The target was a bacterial regulatory protein, or possibly one domain of it. Its site was a patch of largely nonpolar strands, bordered by loops and a short stretch of helix. The binder was a nanobody, numbered straight along its chain rather than by an antibody scheme.

Target sequence: MAAVTTEVLNIGFGNVVLRPRIVAILSARSSKDSKAVFSEPMKRLRDDAREAGRLVDATCGRRTQTLIVTDSGHVILSAIQSSTLAQRLGGSDEIRERT

Starting nanobody: QVQLVESGGGSVQAGGSLRLSCAASGNIRSILTAGWFRQAPGKEREGVAALQTLTLNPYYADSVKGRFTVSLDNAKNTVYLQMNSLKPEDTALYYCAAVGPLVNSLERMSGSELYWGQGTQVTVSA

Modelled complex:
Amino acid sequence: MAAVTTEVLNIGFGNVVLRPRIVAILSARSSKDSKAVFSEPMKRLRDDAREAGRLVDATCGRRTQTLIVTDSGHVILSAIQSSTLAQRLGGSDEIRERT
Amino acid sequence: QVQLVESGGGSVQAGGSLRLSCAASGNIRSILTAGWFRQAPGKEREGVAALQTLTLNPYYADSVKGRFTVSLDNAKNTVYLQMNSLKPEDTALYYCAAVGPLVNSLERMSGSELYWGQGTQVTVSA
């Protein structure tokens, strides 16, 4: 594939998403009593997307760490931590090396 | 309302290459799967290659795997089909096709309500 690698975000298990289509990177987990738990607002976001037929599960059966919201209203689940994905997204905002 | 316009068809000798283009216009952000179908004389239309426009995941017919590559230029709203190592049996009318849903197979795409281009002829001589 003639992929533009600076145009995608790697979301784990060989899956990518087009960067211009990403609206938000949301942590599925939040602290509650010093535990990282799947937050109720993120569960509702996931469940609403599933009901609408707009849920994409890219976790490969692993625990969901991040919900990626697209400009089409899809929610993509990733097992990669949101901080890691955000760091990847910020790094790819850099101009690629000069050739 | 989505309009699809193909280009890049033509005649080529076996072993050659062609690249088809499909420029999309209209409400294109609603299109989440796009690709290519073909119809040879006397045969049913068949899926060739498609991709998901959010994730770039591609899907290929077995007969074209390793020879054809589907890709997207998101900035130009254009889907390409790079056809290498062409064979006479690849001769067909090639159609750009698109569907709103994000689907994960050519069969599911075929079962959906599709937007179609007008087609571009590819002829591969022995």
């Amino acid at each position: 594939m003639a992929a533009v690698t600076t145009e995608v975000l790697n979301i784990g298990f060989g899956n990518v998403v087009l960067r211009p289509r990403i609206v938000a990177i949301l942590s599925a987990r939040s602290s509650k009593d010093s535990k990282a738990v799947f937050s109720e607002p993120m569960k509702r976001l996931r469940d609403d997307a599933r009901e609408a037929g707009r849920l994409v599960d890219a976790t490969c059966g692993r625990r969901t760490q991040t919900l990626i919201v697209t400009d089409s209203g899809h929610v993509i689940l990733s097992a990669i931590q949101s901080s890691t994905l955000a760091q990847r997204l910020g790094g790819s905002d850099e101009i690629r090396e000069r050739t | 309302q989505v309009q699809l316009v193909e280009s890049g068809g033509g005649s080529v000798q076996a072993g050659g290459s062609l690249r088809l283009s499909c420029a999309a216009s209209g409400n294109i952000r609603s299109i989440l799967t796009a690709g290519w179908f073909r119809q040879a004389p006397g045969k049913e239309r068949e899926g060739v290659a498609a991709l998901q426009t959010l994730t770039l995941n591609p899907y290929y017919a077995d007969s074209v795997k390793g020879r054809f590559t589907v890709s997207l230029d998101n900035a130009k709203n254009t889907v390409y089909l790079q056809m290498n190592s062409l064979k006479p049996e690849d001769t067909a009318l090639y159609y750009c096709a698109a569907v709103g849903p994000l689907v994960n197979s050519l069969e599911r795409m075929s079962g959906s309500e599709l937007y179609w281009g007008q087609g571009t002829q590819v002829t591969v001589s022995a």

All structures and outcomes here came from computation, and no affinity was measured.

In the starting model, the nanobody's CDR1 loop met the target's Arg21, Asp71 and Ser72. CDR2 lay against the target's Leu18, Arg21, Thr70 and His74, and framework Asn74 also rested on Leu18. Below, changed residues always belong to the nanobody and the residues they touched to the target. Each variant was built from the best design so far and compared with it.

The first variant changed leucine 54 to arginine and leucine 56 to isoleucine in CDR2. Leu54 had made a backbone-to-backbone hydrogen bond with Leu18 and packed against Arg21, Thr70 and His74, while Leu56 rested on Leu18. The variant ranked lower and was set aside. It had no reliable binding position, perhaps because the new arginine brought positive charge beside the target's Arg21.

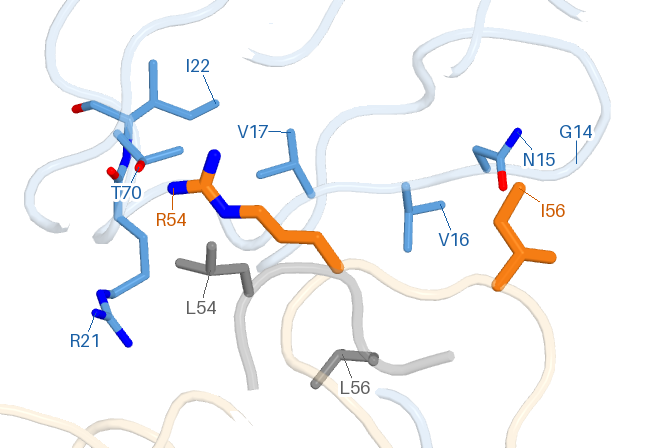
Leucine 54 to arginine and leucine 56 to isoleucine, overlaid on the earlier pose near target Val16, Arg21 and Thr70, with old side chains gray, new ones orange and target residues blue. Here and below, any dashes link polar atoms that lie close in one sampled model; the discussion ignores those that don't recur across predictions.

Next came arginine 29 to asparagine and leucine 56 to phenylalanine. Arg29 had formed a salt bridge with Asp71 and a backbone hydrogen bond to Arg21, despite their like charges, and Leu56 lay on Leu18. The pair was predicted to be harmful. The model could not place this binder with confidence, and losing the salt bridge was one plausible cause.

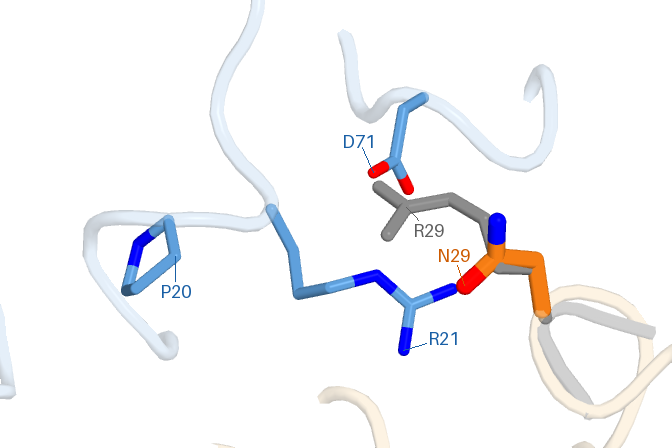
Arginine 29 to asparagine, overlaid on the earlier pose beside target Pro20, Arg21 and Asp71.

Threonine 53 to leucine was then combined with valine 99 to alanine. Thr53 had only grazed Leu18 and Arg21, and Val99 in CDR3 had no lasting contact. This variant was expected to be a stronger binder, and both changes were carried forward. Leu53 grazed the same residues and Ala99 stayed clear of the target, so the contacts did not explain the gain.

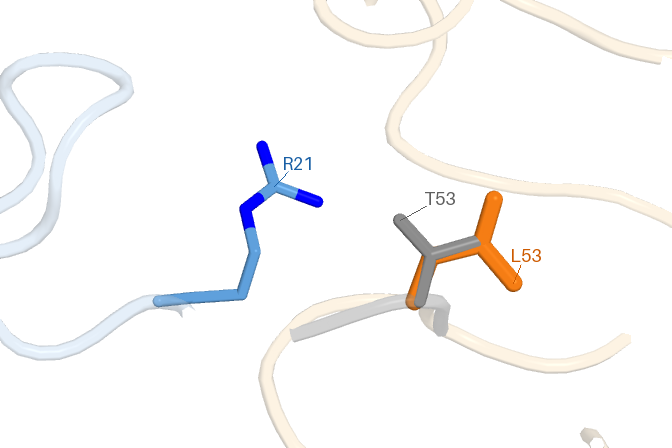
Threonine 53 to leucine beside target Arg21.

Three CDR2 changes followed: leucine 53 to threonine, threonine 55 to methionine and asparagine 57 to threonine. The old contacts were all light, Leu53 with Leu18 and Arg21, Thr55 with Val16, Val17 and Ile76, and Asn57 with Asn15. The set ranked lower, and its placement was uncertain. Undoing Leu53 may have mattered, but the three effects could not be separated.

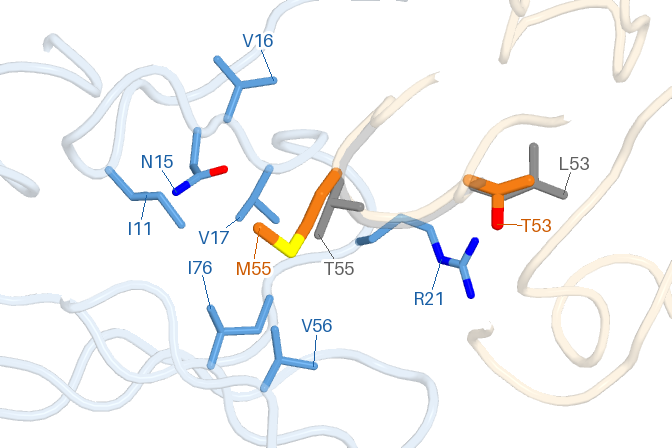
Threonine 55 to methionine and leucine 53 to threonine near target Val16, Arg21, Val56 and Ile76.

Another variant changed leucine 32 to glutamate and leucine 102 to tyrosine. Leu32 had packed on Ser72, and Leu102 in CDR3 brushed Val56 and His74. The changes were predicted to destabilize the complex greatly, leaving no dependable pose. Glutamate may have been costly to bury, particularly near the loop carrying the target's Asp71.

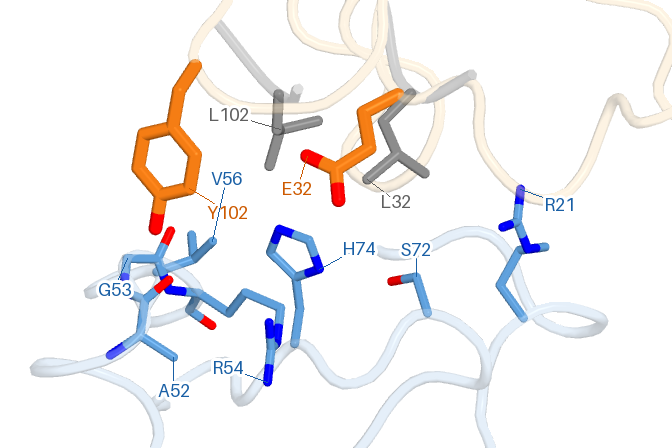
Leucine 102 to tyrosine and leucine 32 to glutamate, overlaid on the earlier pose near target Val56, Ser72 and His74.

Leucine 54 to asparagine came with leucine 56 to phenylalanine and leucine 102 to methionine. Leu54 had sat against Arg21, Thr70 and His74, whereas Leu56 now only skimmed Val8, Val16 and Leu18, and Leu102 skimmed Val56 and His74. A much weaker binder was expected, and no clear pose emerged. Asparagine is close to leucine in size but polar, so it probably replaced the packing at 54 poorly.

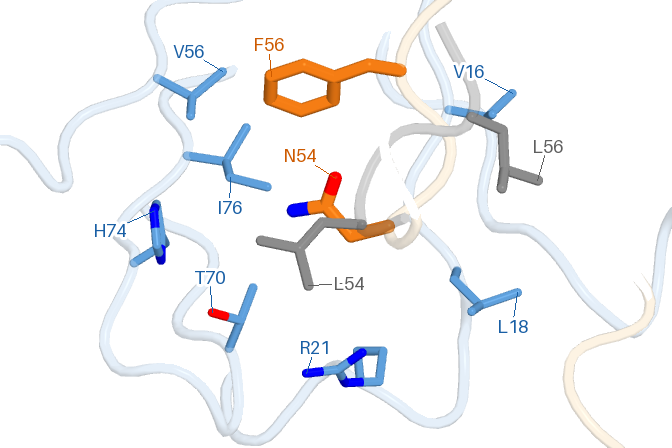
Leucine 54 to asparagine and leucine 56 to phenylalanine, overlaid on the earlier pose near target Leu18, Arg21, Thr70 and His74.

Arginine 29 to serine was paired with threonine 55 to isoleucine. Arg29 had bridged to Asp71, and Thr55 lightly met Val16, Val17 and Ile76. The variant ranked far lower and could not be placed reliably. Serine is short and uncharged, so the missing salt bridge was again a likely contributor.

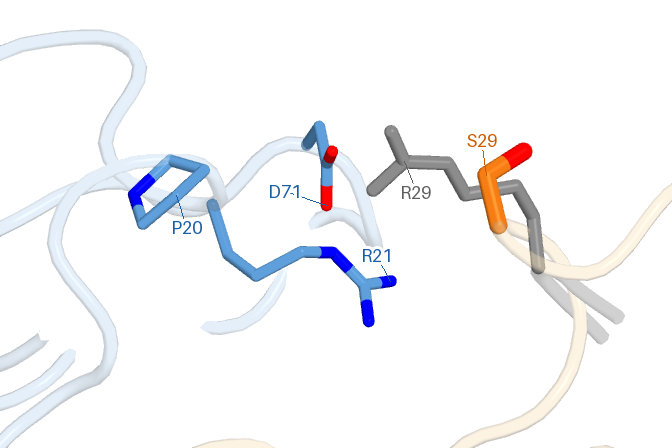
Arginine 29 to serine near target Pro20, Arg21 and Asp71.

Arginine 29 to serine was also tried with leucine 32 to histidine, altering the CDR1 residues that met Asp71 and Ser72, respectively. This was predicted to be very harmful. The pose was unresolved, possibly because the loop had given up its charge pair and a nonpolar contact at once.

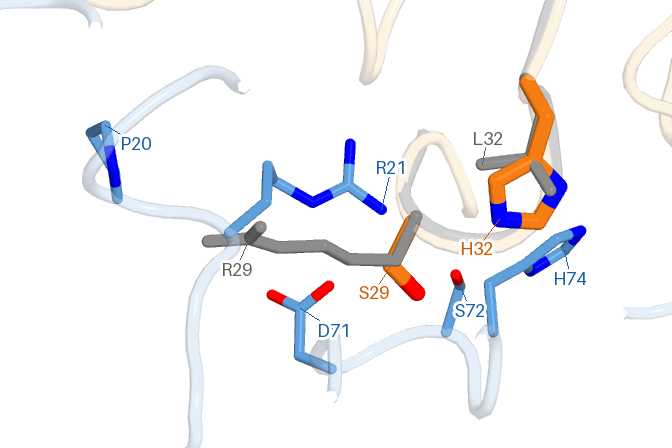
Arginine 29 to serine and leucine 32 to histidine, overlaid on the earlier pose near target Arg21, Asp71 and Ser72.

The next changes were leucine 56 to asparagine and leucine 102 to isoleucine. Leu56 had glancing contacts with Val8, Val16 and Leu18, as did Leu102 with Val56 and His74. Predicted binding was far weaker, with no settled pose. Such light contacts hardly explained the loss, though a polar amide may have suited the nonpolar strand residues badly.

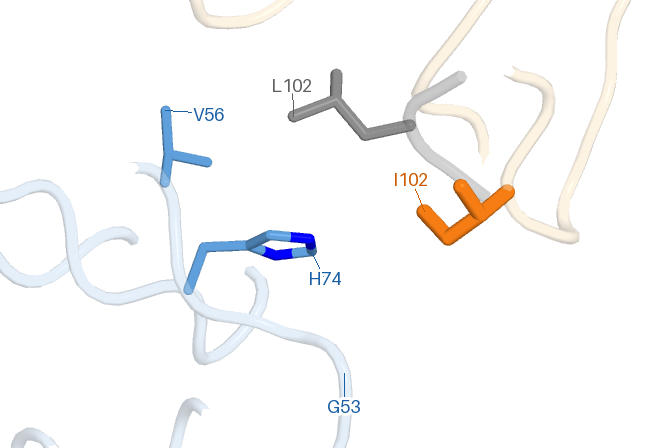
Leucine 102 to isoleucine, overlaid on the earlier pose near target Gly53, Val56 and His74.

Arginine 29 to leucine, leucine 56 to alanine and asparagine 57 to tyrosine were made together. Arg29 had paired with Asp71, Leu56 brushed Val8, Val16 and Leu18, and Asn57 just reached Asn15. The combination ranked much lower and lacked a credible pose. Leucine offered Asp71 no charge, and the smaller alanine may have given up what little packing position 56 supplied.

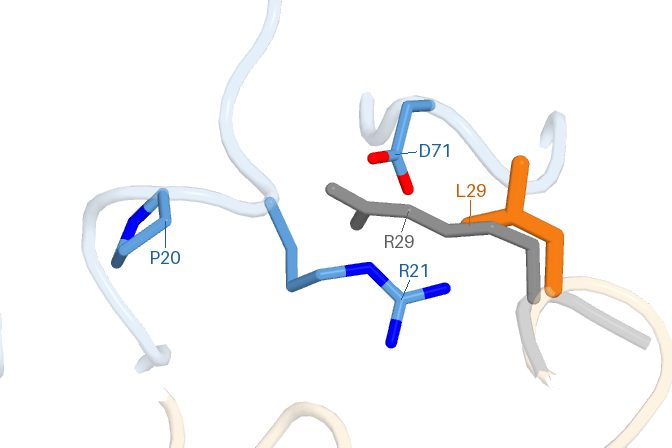
Arginine 29 to leucine, overlaid on the earlier pose beside target Pro20, Arg21 and Asp71.

Leucine 32 to glutamine was joined by leucine 53 to glutamine. The former had rested on Ser72, and the latter lay at the edge of Leu18 and Arg21. The pair was predicted to destabilize the complex severely. No firm pose was found, suggesting that at least one position needed its nonpolar side chain, for packing or for loop shape.

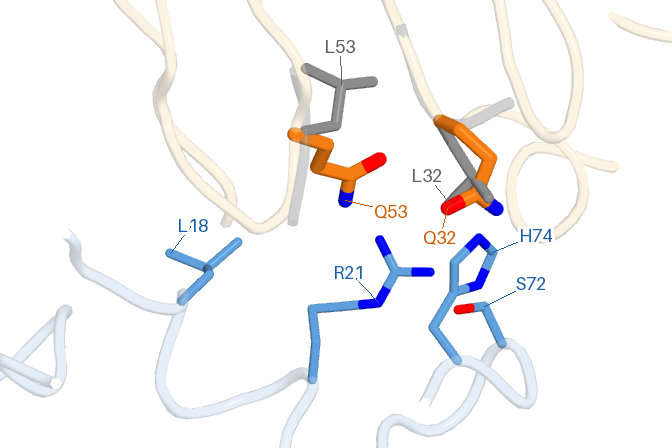
Leucine 32 to glutamine and leucine 53 to glutamine, overlaid on the earlier pose near target Leu18, Arg21 and Ser72.

In CDR2, leucine 54 to histidine accompanied threonine 55 to phenylalanine. Leu54 had fitted against Arg21, Thr70 and His74, with Thr55 grazing Val16, Val17 and Ile76. The result was expected to be a far weaker binder, and its position was in doubt. Two adjacent rigid rings may have crowded the loop and disturbed its backbone bond to Leu18.

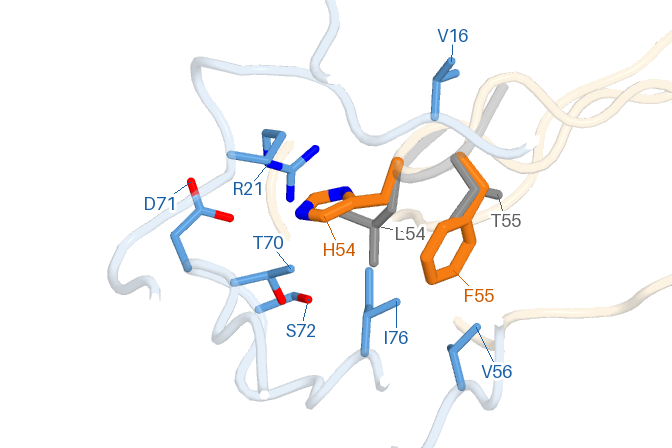
Leucine 54 to histidine and threonine 55 to phenylalanine, overlaid on the earlier pose near target Val16, Arg21, Thr70 and Ile76.

Leucine 32 to isoleucine and leucine 56 to tyrosine came next. Leu32 had packed on Ser72, and Leu56 skirted Val8, Val16 and Leu18. This variant ranked far lower, with no trustworthy pose. Isoleucine is as nonpolar as leucine, so either its branching mattered at 32 or the bulkier tyrosine fitted poorly at 56.

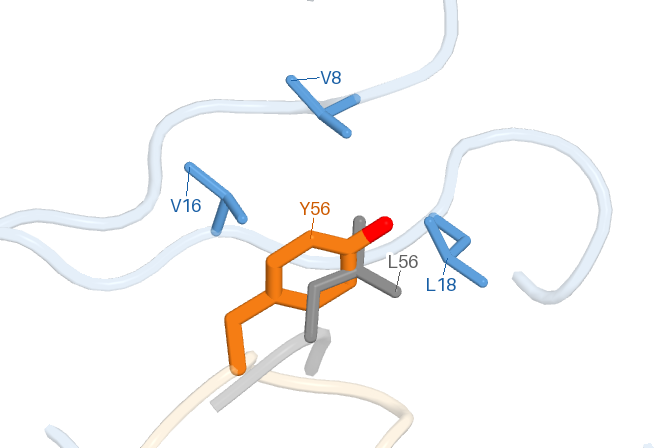
Leucine 56 to tyrosine near target Val8, Val16 and Leu18.

Within CDR3, proline 101 to arginine was combined with glycine 111 to lysine. Neither old residue had touched the target consistently. The changes were predicted to be helpful, and both entered the best design so far. The new residues made no steady contact either, so any benefit was presumably indirect, perhaps through loop shape or overall charge.

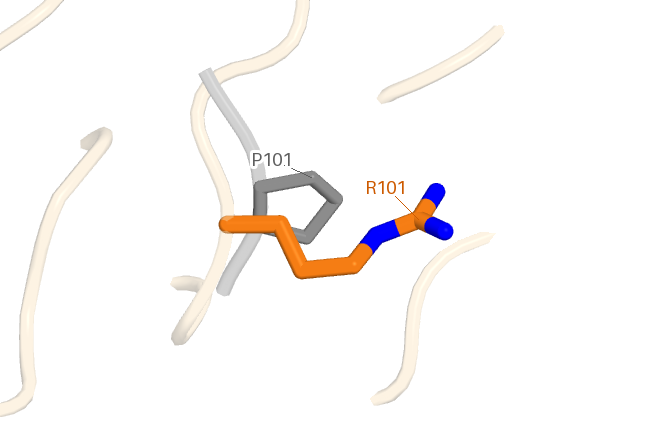
Proline 101 to arginine, with no target residue near enough to draw.

Leucine 102 to phenylalanine was then tested with arginine 108 to glutamine. Leu102 by now packed on His74, while Arg108 had no regular partner on the target. The variant ranked much lower and gave no convincing pose. The contacts did not show whether the ring, the lost charge or their combination was responsible.

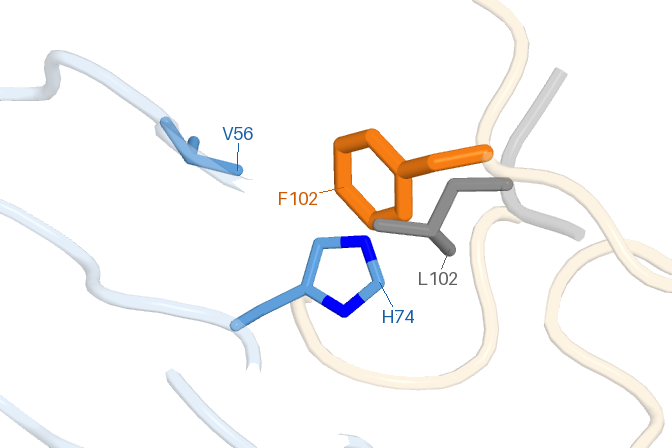
Leucine 102 to phenylalanine beside target Val56 and His74.

Leucine 54 to isoleucine and leucine 102 to aspartate altered two residues that packed on His74, with Leu54 also meeting Arg21 and Thr70. They were predicted to be highly harmful, and the binder could not be positioned confidently. Aspartate put a charge near the target's nonpolar Val56, and isoleucine's branch close to the backbone may have spoiled the fit at 54.

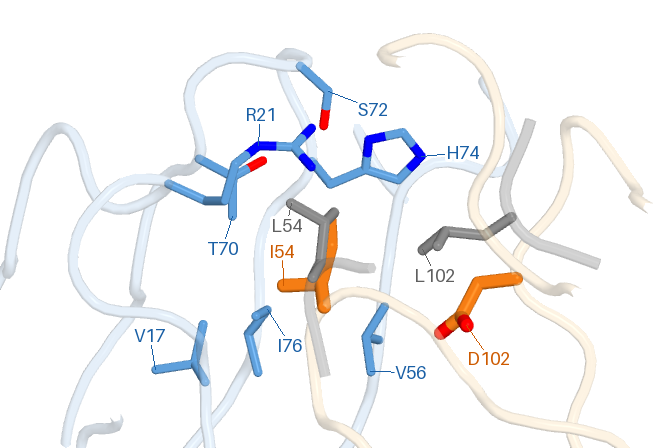
Leucine 54 to isoleucine and leucine 102 to aspartate near target Arg21, Val56, Thr70 and His74.

Another variant combined threonine 55 to methionine, leucine 102 to phenylalanine and methionine 109 to phenylalanine. Thr55 had brushed Val16 and Ile76, Leu102 lay on His74, and Met109 had no steady contact. The set was predicted to stabilize the complex greatly, and all three changes were kept. Met55 packed on Asn15, Val56 and Ile76, Phe102 covered both Val56 and His74, and the nanobody's Ile31 gained a backbone hydrogen bond to Arg21. Phe109 made no lasting contact. The larger side chains probably filled the nonpolar surface around Val56 better. Yet Met55 and Phe102 had each appeared in a lower-ranked variant, so the gain seemed to depend on context, and no single change could take the credit.

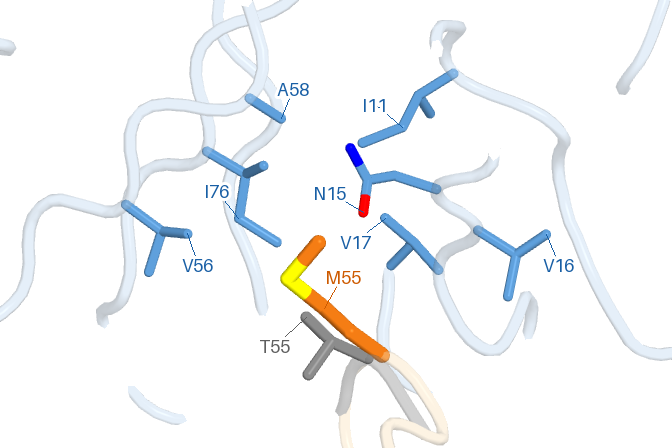
Threonine 55 to methionine among target Ile11, Asn15, Val56 and Ile76.

Arginine 29 to tyrosine was paired with leucine 32 to arginine. Arg29 had held the salt bridge to Asp71 and a backbone bond to Arg21, and Leu32 sat on Ser72. A much weaker binder was expected, and the pose became uncertain. An arginine at 32 apparently could not stand in for the one at 29, and it may have been repelled by the target's Arg21.

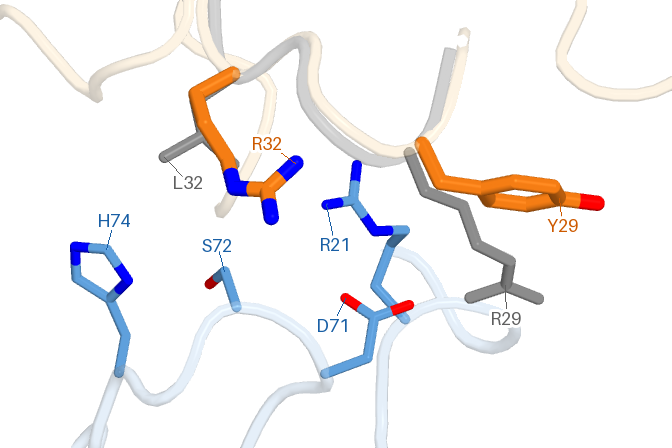
Leucine 32 to arginine and arginine 29 to tyrosine, overlaid on the earlier pose near target Arg21, Asp71 and Ser72.

Leucine 32 to phenylalanine and leucine 54 to phenylalanine enlarged the residue on Ser72 and the one against Arg21, Thr70 and His74. The variant ranked far lower, without a reliable pose. Both positions stayed nonpolar, which pointed to size or shape as the problem at one or both.

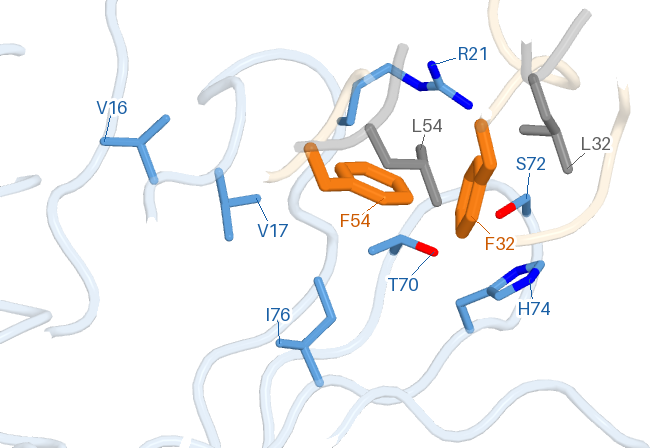
Leucine 54 to phenylalanine and leucine 32 to phenylalanine near target Arg21, Thr70, Ser72 and His74.

The best design overall carried Leu53, Met55, Ala99, Arg101, Phe102, Phe109 and Lys111. It ranked far higher than the starting nanobody, and its interface was predicted with confidence.

Final nanobody: QVQLVESGGGSVQAGGSLRLSCAASGNIRSILTAGWFRQAPGKEREGVAALQLLMLNPYYADSVKGRFTVSLDNAKNTVYLQMNSLKPEDTALYYCAAAGRFVNSLERFSKSELYWGQGTQVTVSA

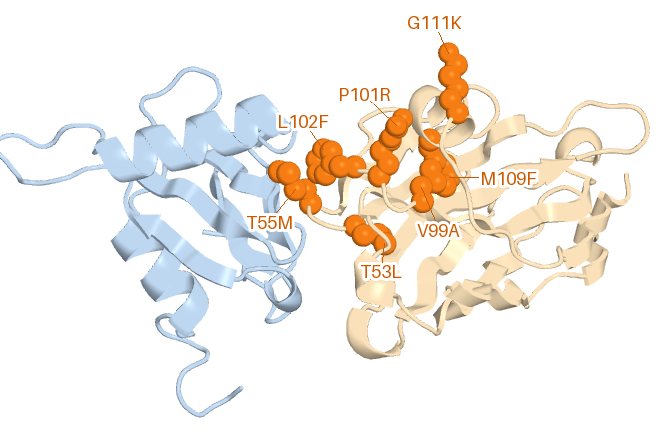
The whole final complex, with the target pale blue, the nanobody pale orange and side chains that differ from the start as orange spheres.

The predictions favored a binder that kept three original side chains. Arg29 supplied a long, positively charged partner for the target's Asp71, and Leu32 rested on Ser72. Leu54 packed against Arg21, Thr70 and His74 while its backbone bonded to Leu18. Backbone bonds from the binder's Arg29 and Ile31 to Arg21, and packing of its framework Asn74 on Leu18, supported this core. Around the target's Val56, the predictions favored larger nonpolar residues in combination: a flexible methionine at 55 reaching Asn15 and Ile76, and a phenylalanine at 102 reaching His74, accompanied by Phe109 and with Arg108 retained.

They disfavored removing the charge at 29, putting polar, charged or differently shaped residues at 32 or 54, and replacing the binder's Leu56, light as its contacts were. Every variant made several changes, so these preferences remained inferences, but the most consistent pattern was to preserve that core and add nonpolar packing beside it.